# A minibinder against a Streptosporangiaceae cupin

A loop glutamate stands out on the target, a cupin domain-containing protein from Streptosporangiaceae, because it takes both a salt bridge and a hydrogen bond from the starting design, a helical minibinder of 69 residues. Nothing here rests on binding measurements; every structure and outcome is predicted.

Target sequence: MVVREAETEILTVAQVTGRLYADSSQVGGALSAQRITLGQGASGASPHHHTRASELFYVLQGAAEILTGDRVLTAEQGDLVVVPPRAVHAFAAAPGTEADLLVVVTPGIERFEYFRQLQRVAKGEAALESILDTQDLYDNHFDENQVWQQHLLRRARPFPVSVSSRGAGEGPGRMSRA

Starting design: SELARLQKALKKALREKDEEKAKKAARDMYDYLKREGYSPSMIRIIIAIAFVLLGNDYDFSASIFREFQ

A model of the two together, with the target as the first chain:
Amino acid sequence: MVVREAETEILTVAQVTGRLYADSSQVGGALSAQRITLGQGASGASPHHHTRASELFYVLQGAAEILTGDRVLTAEQGDLVVVPPRAVHAFAAAPGTEADLLVVVTPGIERFEYFRQLQRVAKGEAALESILDTQDLYDNHFDENQVWQQHLLRRARPFPVSVSSRGAGEGPGRMSRA
Amino acid sequence: SELARLQKALKKALREKDEEKAKKAARDMYDYLKREGYSPSMIRIIIAIAFVLLGNDYDFSASIFREFQ
């Protein structure tokens, strides 16, 4: 099976672009695959977990901050991050950059419709309850996570200008916070 | 629904980067969800999801979310 980028369904949720590559049924349940492009300052998924699937992130361009279990790490172009089942995870573009990610869950979750529904909610065409009511259906269970919450609060504060920065209030996404 | 109306108000405030309107809209959503019987933890989850889907500028949204600690 080959999926050409030009043939992918494209979904937009605010500053996030999703390209839908493979849904679970198309590959016999083996995996599902999306490309997620985060604009600068954008979050991806809020904290959540899957009960059966691992999720991997491969950084195609830029850098992402990824909550994995109990810490936040920075993944840069060429890095692979794997989150096991039941581990809480979240992600966002790293400070000062965009992030372009290949995202794969394995075994697969039949979830193209979940992403379509996220877009409907973002457009005002559906209510938030439609996402909350389908957590079991898509094996996407939202969590409150203080590590991620505190990380975002600290990141929202003004940063000291480092000696390596030029013309910006913070350096490009070289620094990781945990 | 009332939640859908509150979503529209929050979306507008987040898109305009209007801190006072965003705080009010998020507070109104919190109060509505509390009246509907959601736990404080679930309400914070719902609001965090709303910030990502409706505005998605996490530096701005995180500063507002601080109101619900």

Each trial makes two replacements in the working design, the best binder so far.

## Binder helix 4 and the target's Glu144 loop

Trial 1 changes binder phenylalanine 51 to leucine and tyrosine 58 to alanine. Phe51 has no steady target contact, while Tyr58 lies against target Gly41, Ala92, Leu152 and Arg155 and hydrogen-bonds to the arginine. If these replacements are made, binding is predicted to be better, and both are kept. Ala58 retains only the backbone hydrogen bond with Gly41. The ring appears dispensable, though the contacts do not explain the gain.

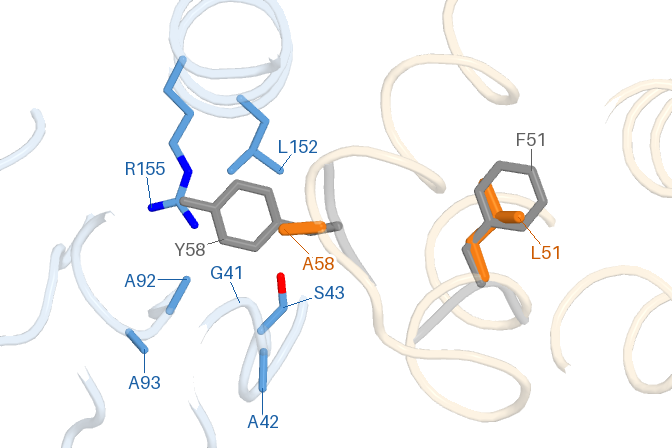
Tyrosine 58 to alanine and phenylalanine 51 to leucine, with old side chains gray, new ones orange, and target residues including Gly41, Leu152 and Arg155 blue. Dashes in these pictures mark polar contacts in a single prediction; the description keeps to bonds found in a majority of the models.

Trial 2 changes arginine 44 to tyrosine and aspartate 59 to tryptophan. Arg44 forms the salt bridge with target Glu144, and Asp59 rests on target Ala156. The variant's predicted interaction loses much strength against the working design. Tyr44 touches Glu144 and hydrogen-bonds to target Gln149, while Trp59 spreads over target Ala156 to Phe159. The added surface may fail to repay the lost charge pair.

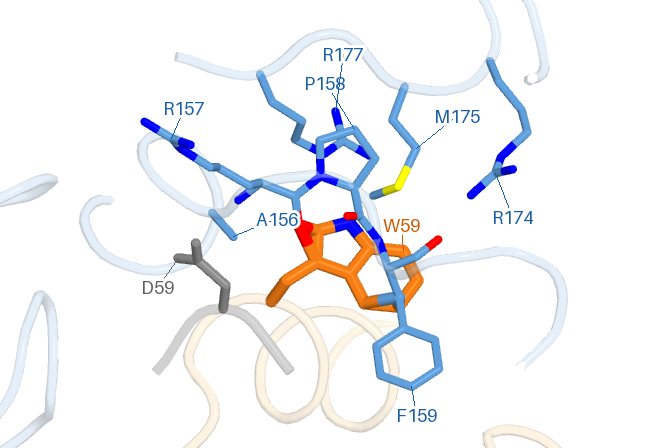
Aspartate 59 to tryptophan, with target Ala156, Arg157, Pro158 and Phe159.

Trial 3 changes serine 1 to arginine and serine 41 to asparagine. Ser1 grazes target Ala127, and Ser41 hydrogen-bonds to target Glu144. Predicted affinity declines from the working design. Arg1 gains a salt bridge with target Glu129, but Asn41 hardly reaches Glu144, and binder Arg44 stops packing there. The changes around Glu144 may outweigh the new terminal bridge.

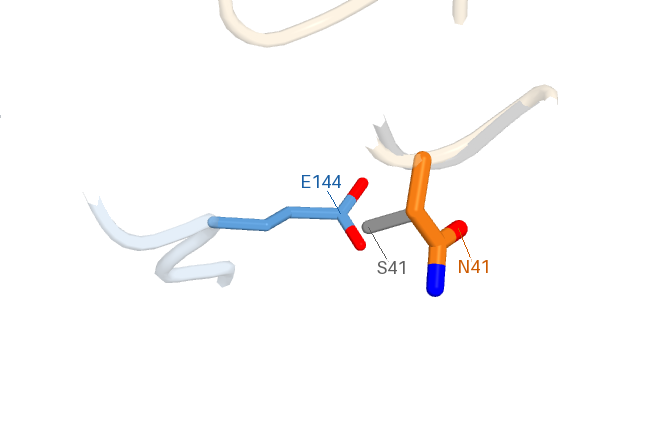
Serine 41 to asparagine, with target Glu144.

## Binder helix 1 and the loop after helix 3

Trial 4 changes glutamine 7 to phenylalanine and aspartate 57 to glutamine. Gln7 hydrogen-bonds to the target backbone at Val121, Ala126 and Leu128, and Asp57 skims target Gln15 and Gly41. Introducing the pair is expected to lower binding. Phe7 sits against Val121 and Leu128, and Gln57 hydrogen-bonds to Gln15. A ring cannot reproduce the amide's backbone bonds, although either replacement could be responsible.

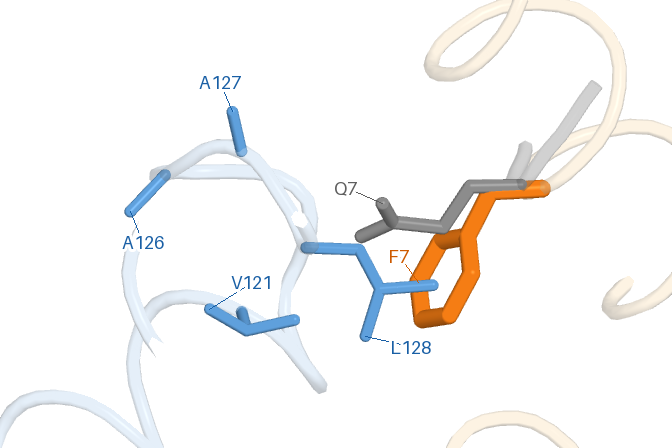
Glutamine 7 to phenylalanine, with target Val121, Ala126, Ala127 and Leu128.

Trial 5 changes arginine 15 to glutamine and asparagine 56 to lysine. Arg15 brushes target Ala14, and Asn56 has a backbone hydrogen bond to target Gln15. If both replacements are made, predicted binding is better, and they join the working design. The binder's new Gln15 has no lasting target contact, and Lys56 only grazes the target's Gln15, so direct contacts leave the gain unexplained.

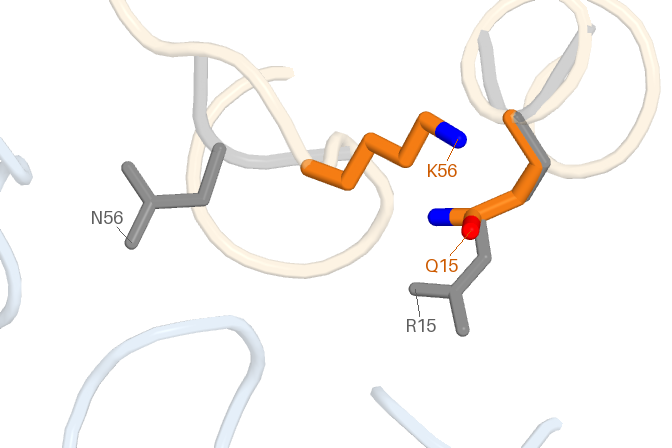
Asparagine 56 to lysine and arginine 15 to glutamine, with the old binder laid onto the new pose and no target residue near enough to draw.

## Binder helix 3 and its neighbours

Trial 6 changes arginine 44 to tyrosine and glutamate 67 to aspartate. Arg44 pairs with target Glu144, and Glu67 lightly touches target Arg174 and Met175. The modelled interaction is far weaker than that of the working design. The pose shifts, Tyr44 only skims target Glu144 and Gln149, and Asp67 has no steady partner. Binder helix 1 also loses hydrogen bonds to target Ala122 and Ala126. The missing salt bridge is again a plausible cause.

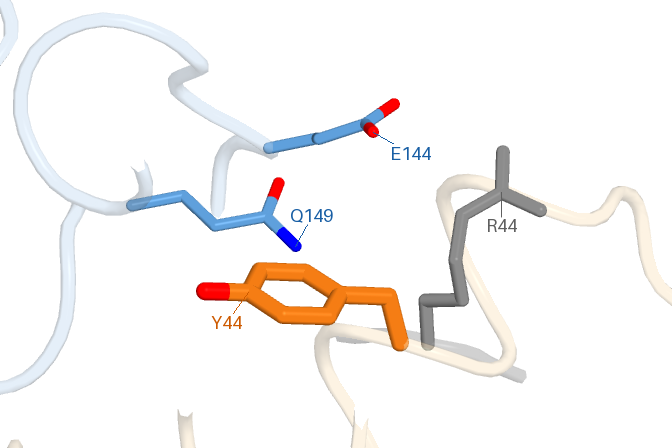
Arginine 44 to tyrosine, with target Glu144 and Gln149.

Trial 7 changes arginine 44 to tyrosine and isoleucine 49 to tyrosine. Arg44 bridges to target Glu144, and Ile49 lies against target Phe142. Predicted affinity falls steeply. No reliable pose emerges, so new contacts cannot be assigned. A bulky phenol beside Phe142 may compound the loss of the arginine's charge.

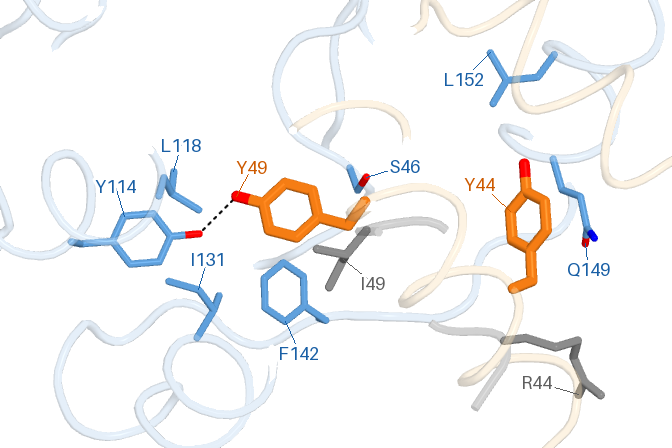
Isoleucine 49 to tyrosine and arginine 44 to tyrosine, with target residues including Leu118, Phe142 and Gln149.

Trial 8 changes arginine 27 to aspartate and aspartate 59 to methionine. Arg27, in helix 2, has no steady target contact, and Asp59 touches target Ala156. Introducing these replacements is predicted to lower binding sharply. Asp27 likewise lacks a partner and Met59 stays on Ala156, so the contacts offer no explanation. The charge reversal might disturb the binder itself.

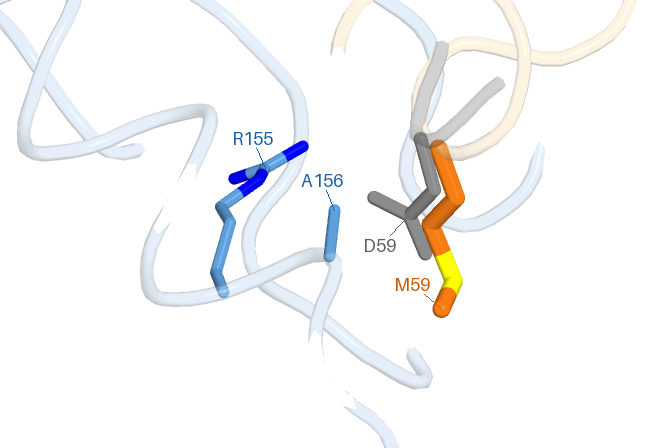
Aspartate 59 to methionine, with target Arg155 and Ala156.

Trial 9 changes isoleucine 49 to glutamate and leucine 53 to valine. The old side chains meet target Phe142 and Leu118, respectively. If both are replaced, binding is expected to be far poorer. The variant cannot be placed with confidence. A carboxylate probably suits this nonpolar patch badly, and the shorter valine may not reach Leu118.

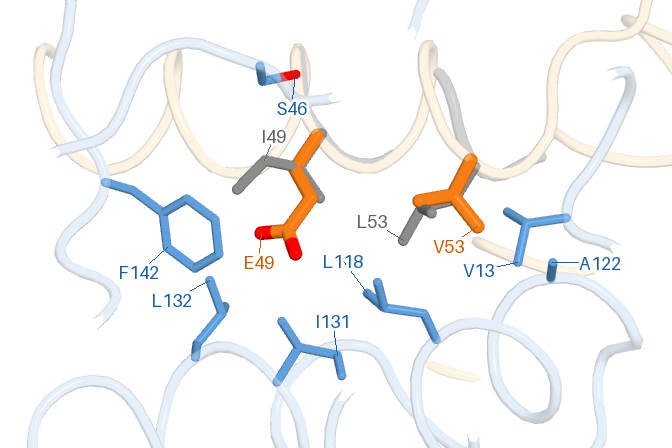
Leucine 53 to valine and isoleucine 49 to glutamate, laid onto the earlier design's pose, with target residues including Leu118 and Phe142.

Trial 10 changes glutamine 7 to leucine and aspartate 59 to phenylalanine. Gln7 hydrogen-bonds to the backbone of target Ala126 and Leu128, and Asp59 rests on target Ala156. The predicted interaction roughly keeps the strength of the working design, which stays unchanged. In a shifted pose, Leu7 meets Leu128 and Phe59 meets target Leu153 and Arg157, while binder Val52 and Leu54 gain contacts. New packing may offset the lost hydrogen bonds.

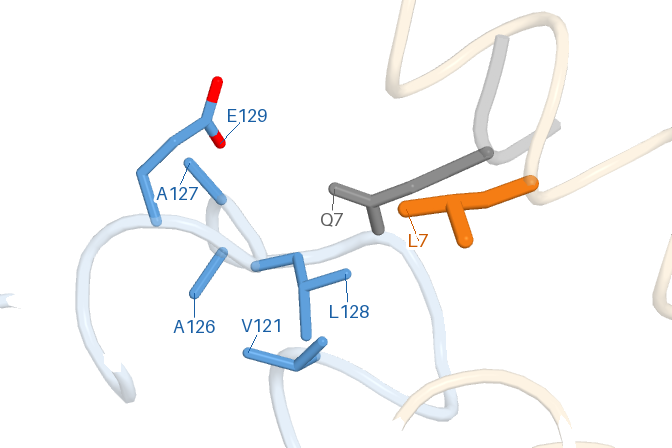
Glutamine 7 to leucine, with target Val121 and Ala126 to Glu129.

Trial 11 changes isoleucine 46 to tyrosine and leucine 53 to phenylalanine. Ile46 sits against target Leu132, and Leu53 against target Leu118. Computed affinity shows a large decline. Both rings keep those partners and reach target Leu128, among others, but the pose shifts and binder Gln7 loses its packing on target Ala127 and Leu128. The rings may crowd a surface that aliphatic side chains already fill.

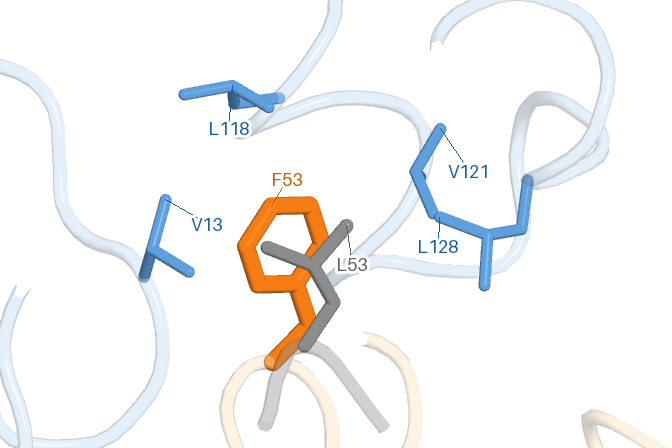
Leucine 53 to phenylalanine, with target Val13, Leu118, Val121 and Leu128.

## Binder helix 4 beside target Ala156

Trial 12 changes aspartate 59 to threonine and arginine 66 to lysine. The old residues touch target Ala156 and Leu153, respectively. Introducing the pair is predicted to lower binding. Both contacts persist, but binder Ala62 comes away from target Leu152. The beta-branched threonine may suit this early part of helix 4 less well than aspartate.

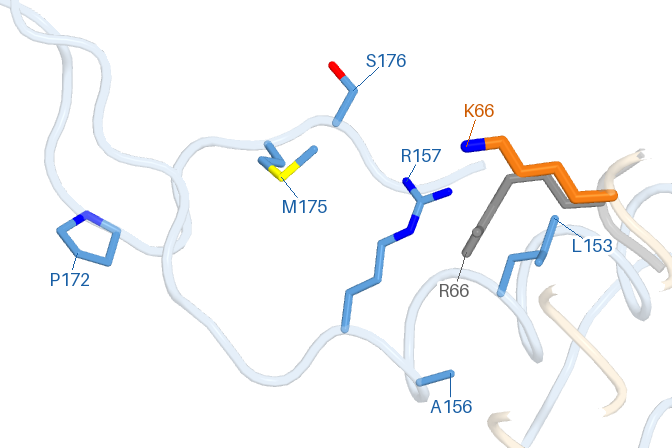
Arginine 66 to lysine, with target residues including Leu153, Ala156 and Arg157.

Trial 13 changes lysine 56 to proline and aspartate 59 to threonine. Lys56 grazes target Gln15, and Asp59 contacts target Ala156. With these replacements, binding is expected to be poorer. Neither new residue holds a steady target contact. Proline may constrain the loop, though threonine 59, shared with the previous trial, is also suspect.

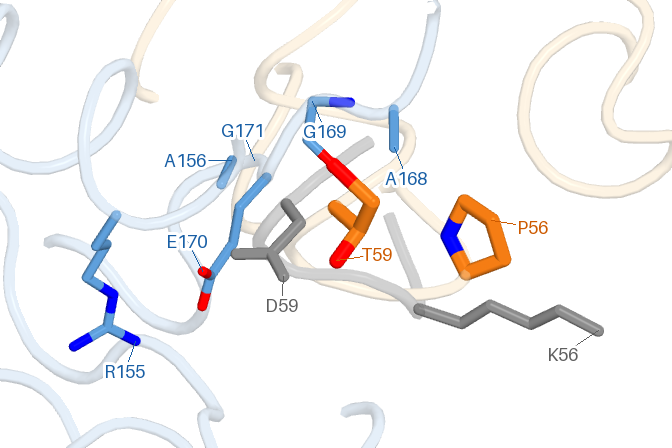
Aspartate 59 to threonine and lysine 56 to proline, with target residues including Arg155 and Ala156.

Trial 14 changes serine 41 to lysine and aspartate 59 to leucine. Ser41 hydrogen-bonds to target Glu144, and Asp59 lies on target Ala156. The modelled interaction loses strength against the working design. Leu59 covers target Arg155 and Ala156. Lys41 touches Glu144 without a hydrogen bond, and binder Arg44 loses its packing there, so the added positive charge seems to bring no useful pairing.

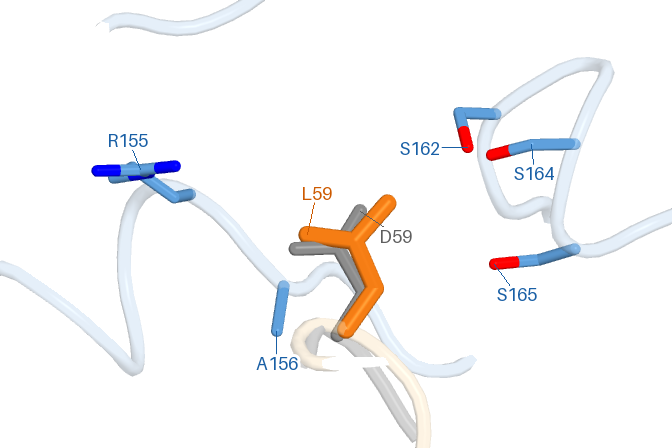
Aspartate 59 to leucine, with target residues including Arg155 and Ala156.

## The face of binder helix 3 and its flanks

Trial 15 changes alanine 48 to methionine and valine 52 to alanine. Ala48 brushes target Ser46 and Gln149, and Val52 rests on target Ser43. Predicted affinity drops far below that of the working design. The pose shifts, with Met48 against target Ser46 and Pro47 and Ala52 scarcely reaching Ser46. Moving bulk one turn along the helix probably spoils the fit to this target loop.

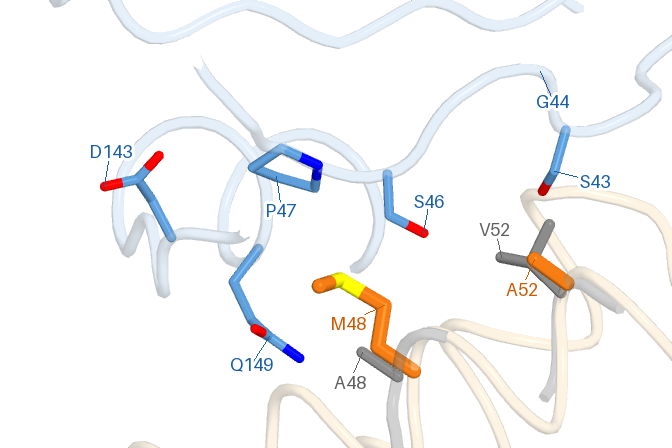
Valine 52 to alanine and alanine 48 to methionine, with target residues including Ser43, Ser46 and Pro47.

Trial 16 changes isoleucine 45 to alanine and alanine 62 to glutamine. Ile45 spans target Phe142, Asp143 and Glu144, and Ala62 touches target Leu152. Introducing both is predicted to leave binding about intact, and neither is carried forward. Ala45 keeps only Glu144, Gln62 stays on Leu152, and binder Ser41 gains packing on Glu144. Both positions may be tolerant, or their effects may cancel.

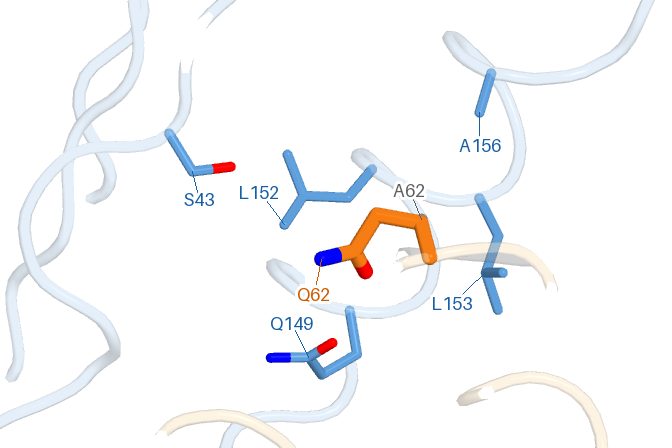
Alanine 62 to glutamine, with target residues including Gln149, Leu152 and Leu153.

Trial 17 changes glutamine 7 to isoleucine and leucine 54 to valine. Gln7 bonds to the backbone of target Ala126 and Leu128, and Leu54 skims target Val121 and Ala122. If these replacements are made, predicted binding is much poorer. Ile7 keeps only packing on Leu128, and Val54 grazes Ala122. Leucine 7 loses the same bonds in trial 10 without a net cost, so the cause may be missing compensation, or two beta-branched residues straining their helices.

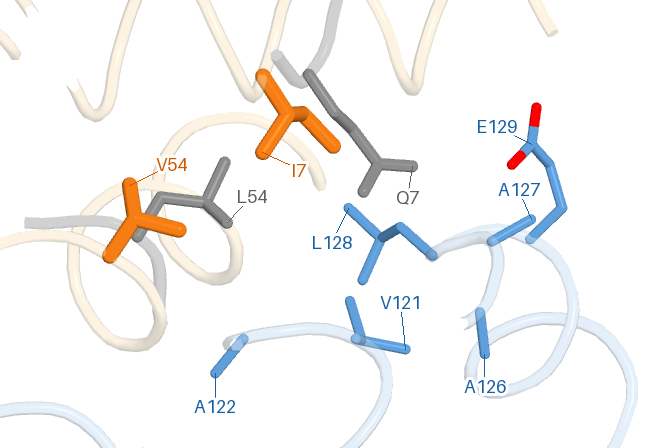
Glutamine 7 to isoleucine and leucine 54 to valine, with target residues including Ala122, Ala126 and Leu128.

Trial 18 changes serine 41 to arginine and arginine 66 to lysine. Ser41 hydrogen-bonds to target Glu144, and Arg66 lies along target Leu153. The predicted interaction keeps about the same strength, and the working design stands. Arg41 lies against Glu144 as binder Arg44 loses that packing, and Lys66 keeps Leu153 but sits near the like charge of target Arg157. Gains elsewhere, including a backbone hydrogen bond from binder Ala48 to target Ser46, may compensate.

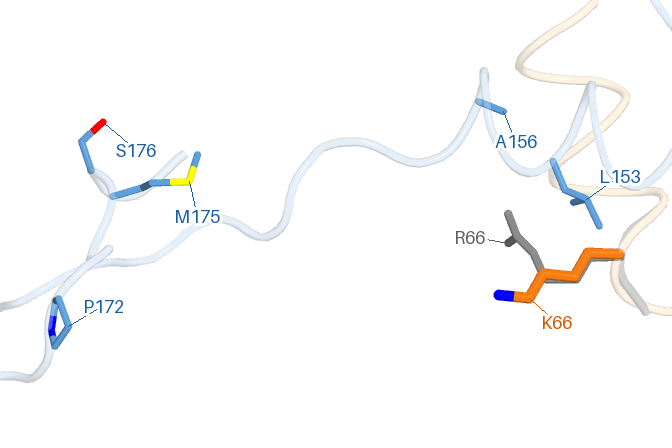
Arginine 66 to lysine, with target residues including Leu153, Ala156 and Met175.

## The whole interface

The best design overall comes from trial 5 and carries Gln15, Leu51, Lys56 and Ala58. Its interface is modelled with confidence, and its predicted binding is far better than the starting design's. The replacements arrive in pairs, so none earns the credit alone.

Final design: SELARLQKALKKALQEKDEEKAKKAARDMYDYLKREGYSPSMIRIIIAIALVLLGKDADFSASIFREFQ

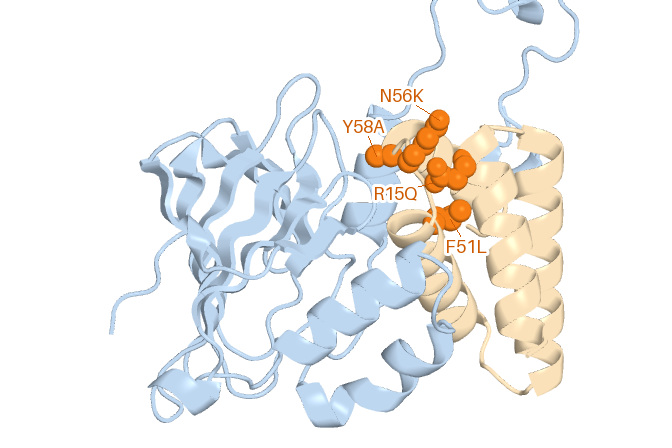
The final complex, with the target pale blue, the binder pale orange and side chains that differ from the start as orange spheres.

The predictions favor an interface carried by binder helix 3, with arginine at position 44 paired to target Glu144. Serine at 41 adds a hydrogen bond, though a variant with arginine there fares comparably. Along the same helix they favor medium-sized aliphatic side chains: Ile46 on target Leu132, Ile49 on target Phe142, Val52 on target Ser43 and Leu53 on target Leu118, with a small residue at 48.

On the flanks, they favor binder Gln7 against the target backbone, a small residue at 58, and Asp59 beside target Ala156. Leucine 7 together with phenylalanine 59 is a comparable alternative.

The predictions argue against tyrosine at binder position 44, and against variants that put rings at 46, 49 or 53, a negative charge at 49, or new beta-branched residues at 7, 53, 54 or 59, although each warning rests on paired replacements. Extra contact alone is a poor guide here, since both predicted gains come with less direct contact at the replaced positions.